User: The target is the antitoxin SocA-like Panacea domain-containing protein.

Target sequence: MTALDVANTFIARHPSLFLSNLSLNKLVYFAQVESLRQTGKPLYDSEIQAQQYGPVVPEVYYAFHEWRNLIITSPAMQVKNDSYMNQIVDAVADKYGFFNSF

Starting binder: MSLSLSEKEMLIEEQIAIIILERNGGSEKLIQQFVKPFELESKDASKEEIEEIFKEAKKEVEENQ

Backbone model:
Amino acid sequence: MTALDVANTFIARHPSLFLSNLSLNKLVYFAQVESLRQTGKPLYDSEIQAQQYGPVVPEVYYAFHEWRNLIITSPAMQVKNDSYMNQIVDAVADKYGFFNSF
Amino acid sequence: MSLSLSEKEMLIEEQIAIIILERNGGSEKLIQQFVKPFELESKDASKEEIEEIFKEAKKEVEENQ
């Protein structure tokens, strides 16, 4: 799995979260933490960078850069159907999704 | 100056990841992907706030076993 696979899965499965590039990066970062919590293994091998406004996953940030600060309404590429990734994404969305809806 | 609630939550999640990776023999490169954001985000936190974050992170790891 790449971080972009995870990002596309958030967009496809959770459009009601109204995700921006910034909030999407945060959730993709939390998906890595959630995988470590559940199995002790990372969900993706993509790079994470520390930045002034929090951690950024460059692969995701640049894939959705053209959206600027707008709500992302379509995935950047083909959405994969992986049951482990899907349940991690859903768990993260349930945990953190309310913070984005207000 | 103290940390906001959302800043504390981020630091706790990062510390949880670090604890798990250290216990499971995760690579130093992967551990540093959480240590570096933690250090940057906590640079202005008080000693007491950092101790609270470590305590909460350890509690959550132990409760989820």
């Amino acid at each position: 799995m790449t971080a972009l696979d995870v990002a596309n899965t958030f967009i496809a499965r959770h459009p009601s979260l109204f995700l921006s590039n910034l909030s999407l990066n945060k959730l993709v970062y939390f998906a890595q933490v959630e995988s470590l919590r559940q199995t002790g293994k990372p969900l993706y091998d993509s790079e994470i960078q520390a930045q002034q406004y929090g951690p950024v996953v460059p692969e995701v940030y640049y894939a959705f850069h053209e959206w600027r600060n707008l709500i992302i309404t379509s995935p950047a590429m083909q959405v994969k159907n992986d049951s482990y990734m899907n349940q991690i994404v859903d768990a993260v969305a349930d945990k953190y999704g309310f913070f984005n809806s207000f | 100056m103290s940390l906001s609630l959302s800043e504390k939550e981020m630091l706790i999640e990062e510390q949880i990841a670090i604890i798990i990776l250290e216990r499971n023999g995760g690579s130093e490169k992967l551990i540093q992907q959480f240590v570096k954001p933690f250090e940057l985000e906590s640079k202005d936190a008080s000693k007491e706030e950092i101790e609270e974050i470590f305590k909460e992170a350890k509690k959550e790891v132990e409760e989820n076993q």

All structures and binding outcomes here are computed predictions, with no measurements behind them.

Is it true that the binder substitution E41Y would leave binding unaffected?

Reply: Yes, predicted binding is essentially unaffected. E41, in the binder's second helix, only grazes target G54 and P55. Tyrosine rests against target Q51, G54 and P55 and hydrogen bonds to the backbone of the first two. Meanwhile, binder M10 loses target K26 and Y29, and binder P37 loses target P55, which may cancel the gain. The starting binder remains the reference.

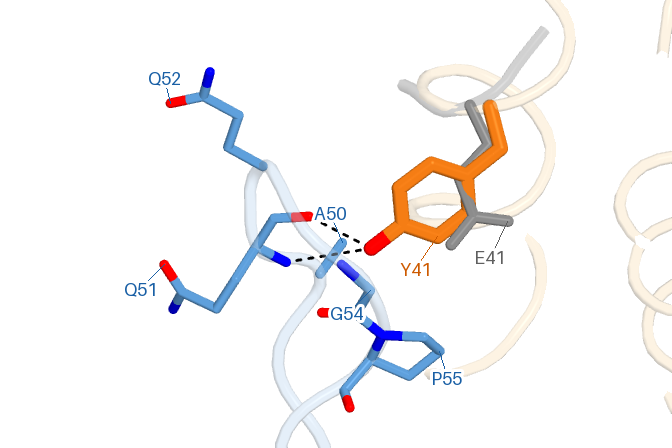
E41Y beside target Q51, G54 and P55, with the old side chain in gray, the new one in orange and target residues in blue. In every panel, a dashed line is a polar contact in that particular model; a bond that most other predictions lack is treated as absent in the text.

User: Any binding benefit from E41S?

Reply: Yes, a predicted benefit. Serine gives up the glutamate's faint contacts and makes no steady ones, so the effect may be indirect. Binder S6 gains target F99, and binder M10 trades target K26 and Y29 for Y96. Binder E13 leaves target F30 and sits near the similarly charged E34. This design becomes the reference.

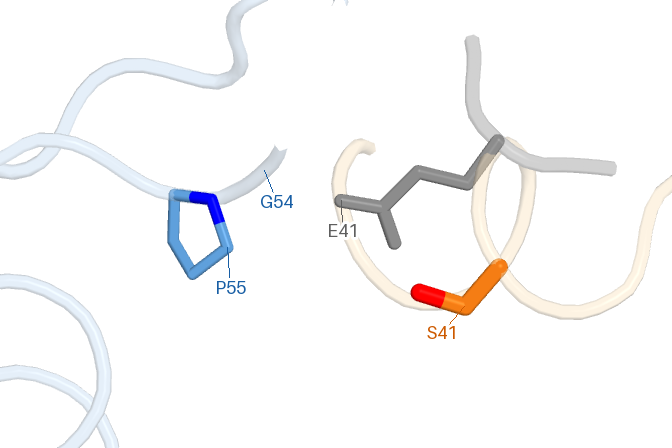
E41S with target G54 and P55.

User: Tell me whether E13D with I16R leaves binding better or worse than the reference.

Reply: Worse, by prediction. In the first helix, binder E13 forms salt bridges with target R37 and K95. Aspartate keeps only the K95 bridge and adds a hydrogen bond to target Y96. Binder I16 lies against target R37, and arginine there brings two positive charges together. Repulsion is a plausible cause, though this design does not separate the substitutions. Neither is kept.

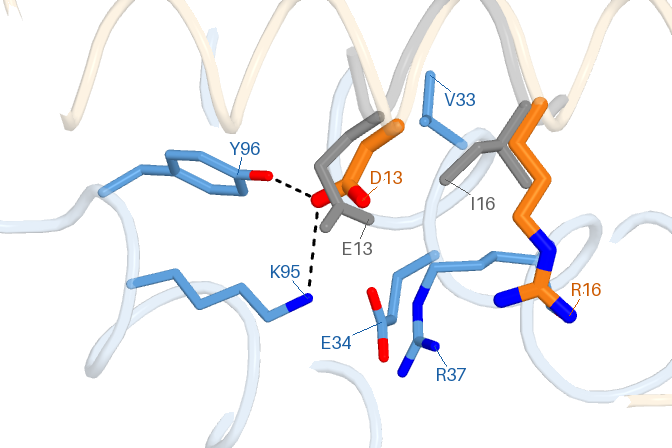
E13D and I16R near target E34, R37, K95 and Y96.

User: Is it true that Q33Y with K36Q would leave binding unchanged?

Reply: No, predicted binding drops sharply. Binder Q33, in the second helix, touches target I48 and hydrogen bonds to its backbone. Tyrosine contacts target E47 and I48 without that bond, while binder position 36 only brushes target A50 either way. Among other shifts, binder M10 loses target Y96 and binder E13 loses its bridge to target K95. These losses may matter, but neither substitution can be blamed alone.

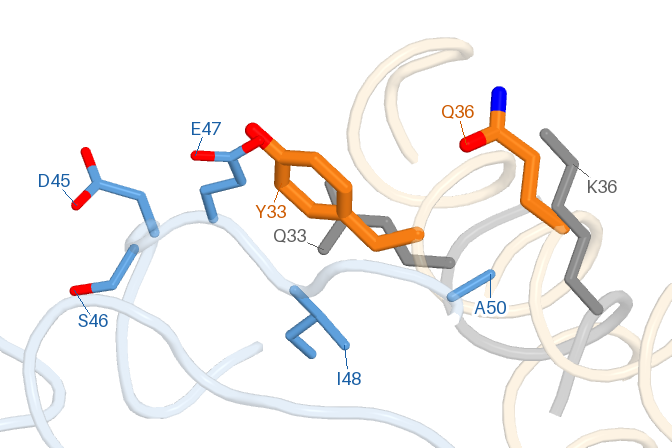
Q33Y and K36Q alongside target E47, I48 and A50.

User: Does P37V bring any binding benefit?

Reply: No benefit and no harm are predicted. Valine meets the same target residues as this second-helix proline: Y29, A50 and P55. That suggests either compact nonpolar side chain suits the patch. The reference keeps P37.

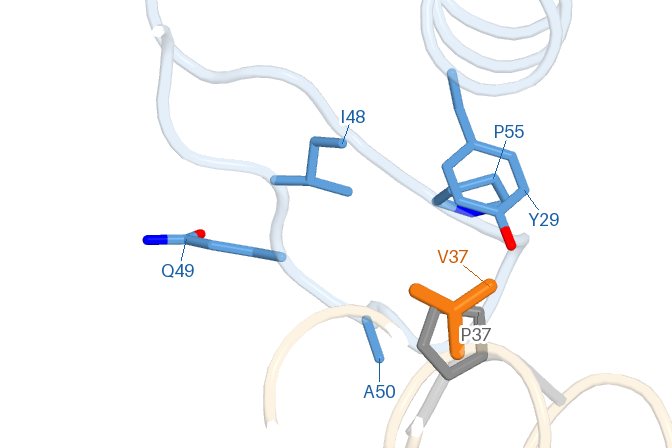
P37V with target Y29, A50 and P55.

User: Is binding better or worse with E14R and F34W together?

Reply: Far worse in the prediction. In the reference, binder E14 hydrogen bonds to target Y29 and contacts F30, while binder F34 sits among target Y29, Q32, V33, L36 and I48. The new design cannot be placed reliably, so its contacts are unknown. The charge reversal, the bulkier ring or both could be responsible.

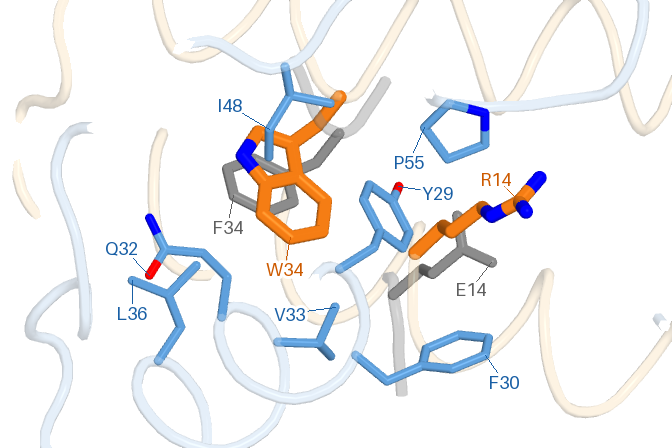
E14R and F34W near target Y29, F30, V33, L36 and I48.

User: Is it true that M10E with F34N would make no difference to binding?

Reply: No, binding is expected to drop. Binder M10, in the first helix, nestles against target F30, Y96 and F102. Glutamate loses F102 but adds a salt bridge to target K26. At binder position 34, asparagine only skims target Y29, V33 and L36, where phenylalanine makes firm contact. Both substitutions remove hydrophobic surface, which the new bridge apparently cannot repay.

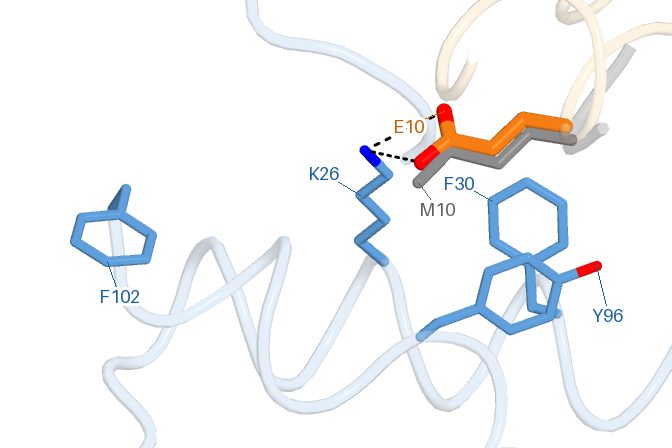
M10E with target K26, F30, Y96 and F102.

User: Any binding benefit from A17Q with Q65M?

Reply: None. The pair is a large predicted liability. Binder A17, in the first helix, fits against target V33 and L36, whereas Q65 at the binder's end has no lasting target contact. No dependable binding arrangement emerges for this design. Crowding at position 17 seems the likelier cause, though that substitution is not tested alone.

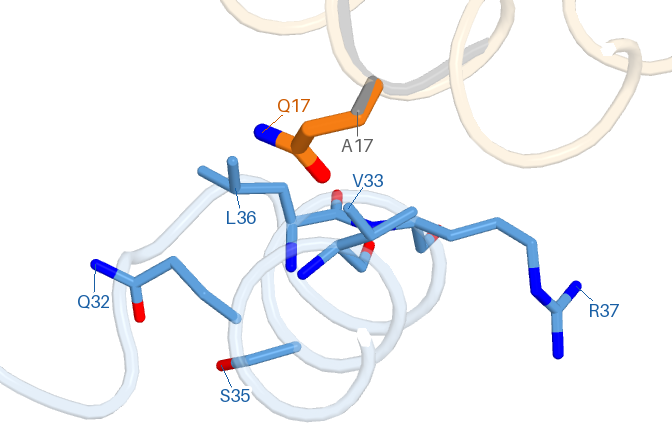
A17Q laid onto the earlier design's pose, near target V33, L36 and R37.

User: Tell me whether L40K binds better or worse than the reference.

Reply: Much worse, as modelled. Binder L40, in the second helix, contacts target A50, and lysine reaches both A50 and Q51. Farther away, binder M10 trades target Y96 for P55, and binder E14 loses target F30. The local contacts do not explain so large a drop, although the added charge may disturb how the binder sits.

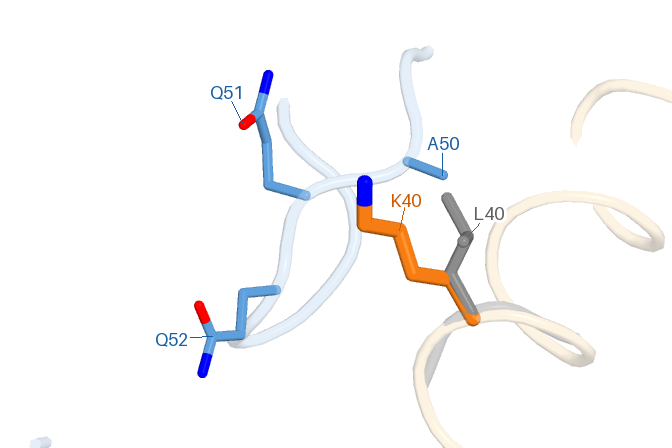
L40K by target A50, Q51 and Q52, with the old binder laid onto the new pose.

User: Is it true that M10V would leave binding unaffected?

Reply: No, computed binding falls steeply. Methionine reaches target F30, Y96 and F102, while valine reaches only F30. Binder E13 also loses its bridge to target K95. This aromatic cluster appears to favor a side chain that is both long and nonpolar, and the reference keeps M10.

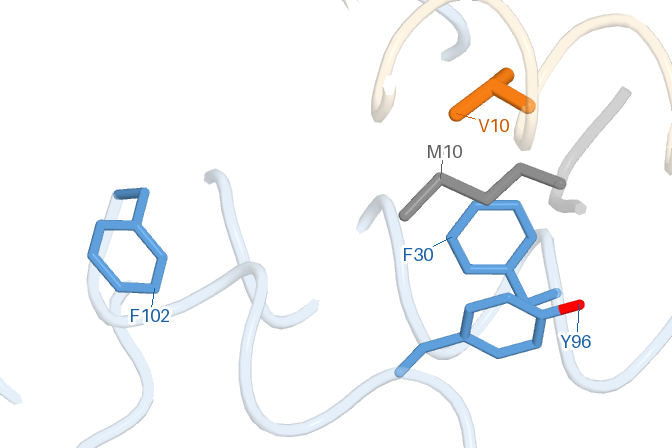
M10V with target F30, Y96 and F102.

User: Is there any benefit from L21K?

Reply: None, it is a major predicted liability. Binder L21, in the first helix, makes a leucine-to-leucine contact with target L36. With lysine, the binder has no trustworthy placement. A charged group is probably a poor partner for this nonpolar spot.

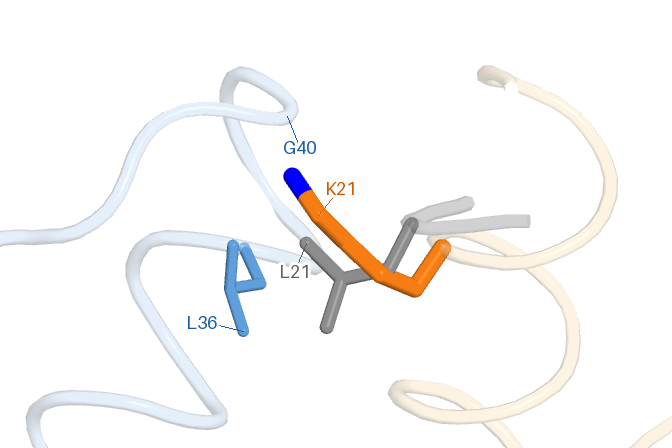
L21K beside target L36 and G40.

User: Does F34I leave binding better or worse?

Reply: Better, according to the prediction. Isoleucine keeps this second-helix position against target Y29, V33 and L36, giving up the ring's contacts with Q32 and I48. Binder E14 gains target V33 as binder A17 loses it, and binder L30 gains target P42. A smaller side chain that is still hydrophobic may let the helices settle more comfortably. F34I joins E41S in the reference.

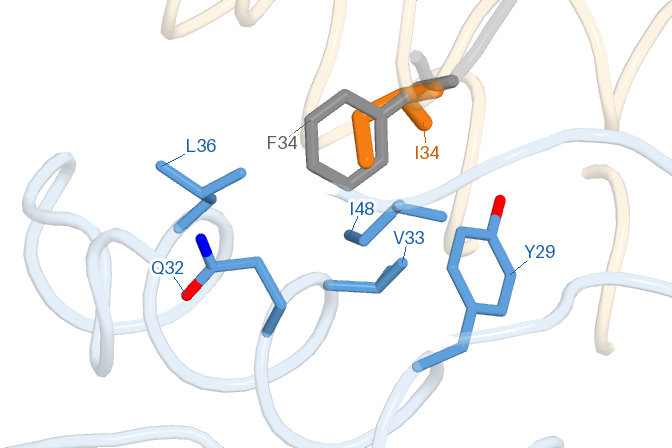
F34I among target Y29, Q32, V33, L36 and I48.

User: Is it true that I20F would leave binding as it is?

Reply: No, predicted binding drops a long way. Both side chains lie against target R37 from the binder's first helix, but with phenylalanine present, binder I34 loses target Y29. The ring may nudge the binder out of position, though the contacts say little about why the penalty is so large.

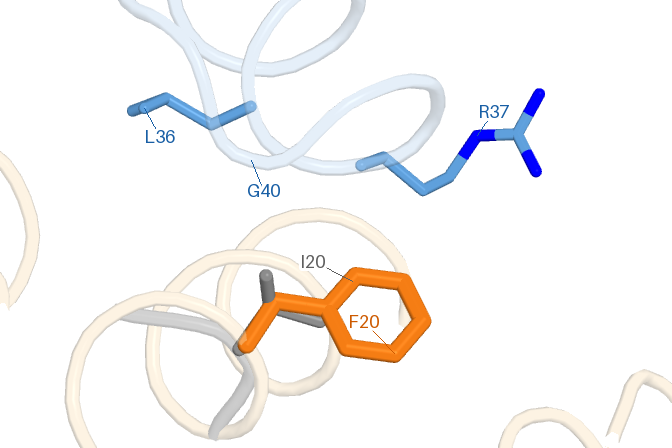
I20F near target L36, R37 and G40.

User: Any binding benefit from S6I with E60W?

Reply: Yes, a benefit is predicted. Binder S6, early in the first helix, touches target F99, and isoleucine adds Y96. In the third helix, binder E60 has no steady partner, while tryptophan lies against target R37. Binder E13 loses its salt bridge to that arginine, but the added packing seems to outweigh this. Either substitution could supply the gain, and both enter the reference.

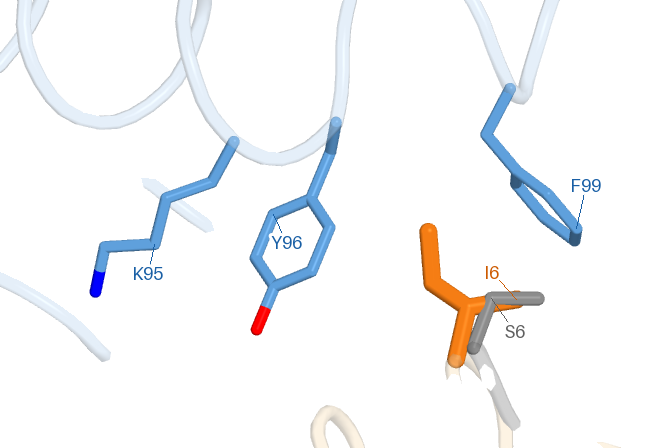
S6I with target K95, Y96 and F99.

User: Tell me whether M1G with E13D leaves binding better or worse.

Reply: Better, as computed. Binder position 1 makes no stable target contact either way. Aspartate keeps the glutamate's relationships with the target: a salt bridge to K95, a hydrogen bond to Y96, contact with R37 and proximity to E34. Binder E9 gains a backbone hydrogen bond to target Y96, and binder A17 regains target V33.

The shorter acid may draw the helix closer, though its effect is not isolated. The earlier loss with E13D may therefore reflect I16R or the different surrounding sequence. The reference takes both substitutions.

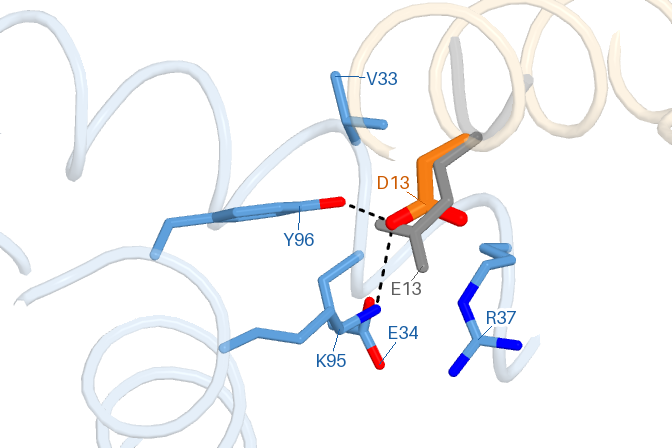
E13D among target E34, R37, K95 and Y96.

User: Is it true that I16V with A17K would leave binding unaffected?

Reply: No, a large drop is predicted. In the reference, binder I16 contacts target R37, and binder A17 tucks against target V33 and L36. The new complex is too uncertain to show contacts. As with A17Q, a long polar side chain may not fit at position 17, but both designs carry a second substitution.

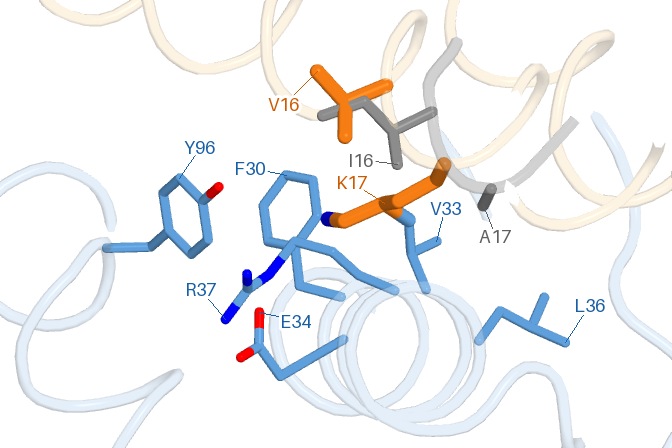
I16V and A17K near target V33, L36 and R37.

User: Does D13K offer any binding benefit?

Reply: None. It is a severe liability in the prediction, and the binder finds no convincing position on the target. Lysine removes the acid that pairs with target K95 and puts a positive charge near both K95 and R37. Repulsion there probably outweighs any attraction to target E34. The reference keeps D13.

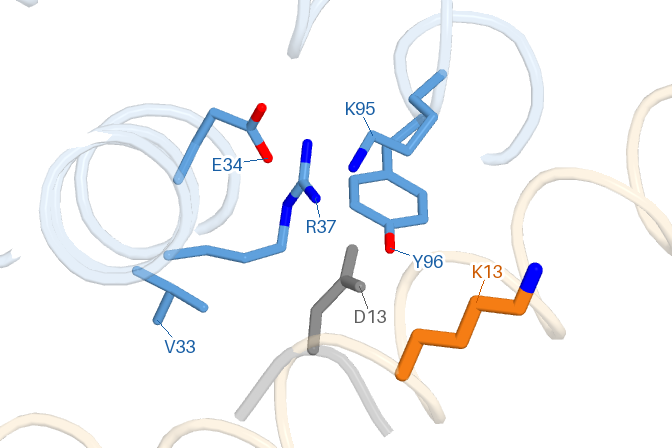
D13K laid onto the earlier design's pose, with target E34, R37, K95 and Y96.

User: Which design is best overall, and what does this target want from a binder?

Reply: The best design carries M1G, S6I, E13D, F34I, E41S and E60W. It is predicted to bind far better than the starting binder, with a confidently modelled interface.

Its sequence: GSLSLIEKEMLIDEQIAIIILERNGGSEKLIQQIVKPFELSSKDASKEEIEEIFKEAKKWVEENQ

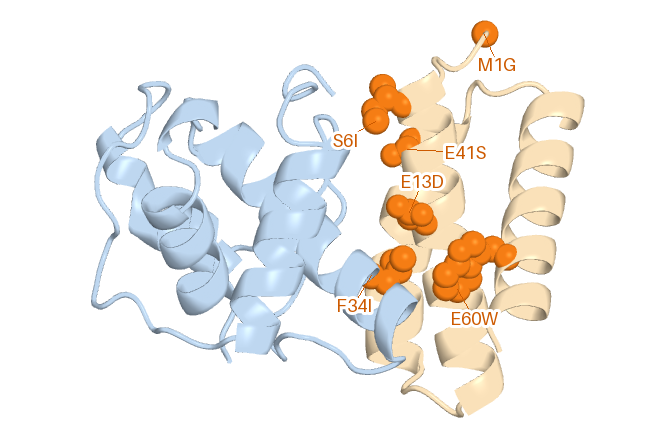
The whole final complex, with the target in pale blue, the binder in pale orange and side chains that differ from the start as orange spheres.

The predictions favor a mostly hydrophobic face on the binder's first two helices, with a few well-placed acids. On the first helix, long, nonpolar M10 suits target F30, Y96 and F102, with binder I6 against target Y96 and F99. Binder position 13 favors an acid facing target K95, and binder E14 supplies a hydrogen bond to target Y29. Along target V33, L36 and R37, the favored binder residues are a small A17 and aliphatic I16, I20 and L21.

On the second helix, position 34 favors isoleucine over phenylalanine against target Y29, V33 and L36. Binder position 37 accepts proline or valine, and Q33 and L40 are best retained, facing target I48 and A50 respectively. From the third helix, binder W60 covers target R37, though its benefit is seen only together with S6I.

The predictions argue against lysine at binder positions 13, 21 and 40, valine at 10 and phenylalanine at 20. Less certainly, because the evidence comes from paired substitutions, they also discourage long side chains at 17, arginine at 14 or 16, glutamate at 10, tyrosine at 33, and tryptophan or asparagine at 34.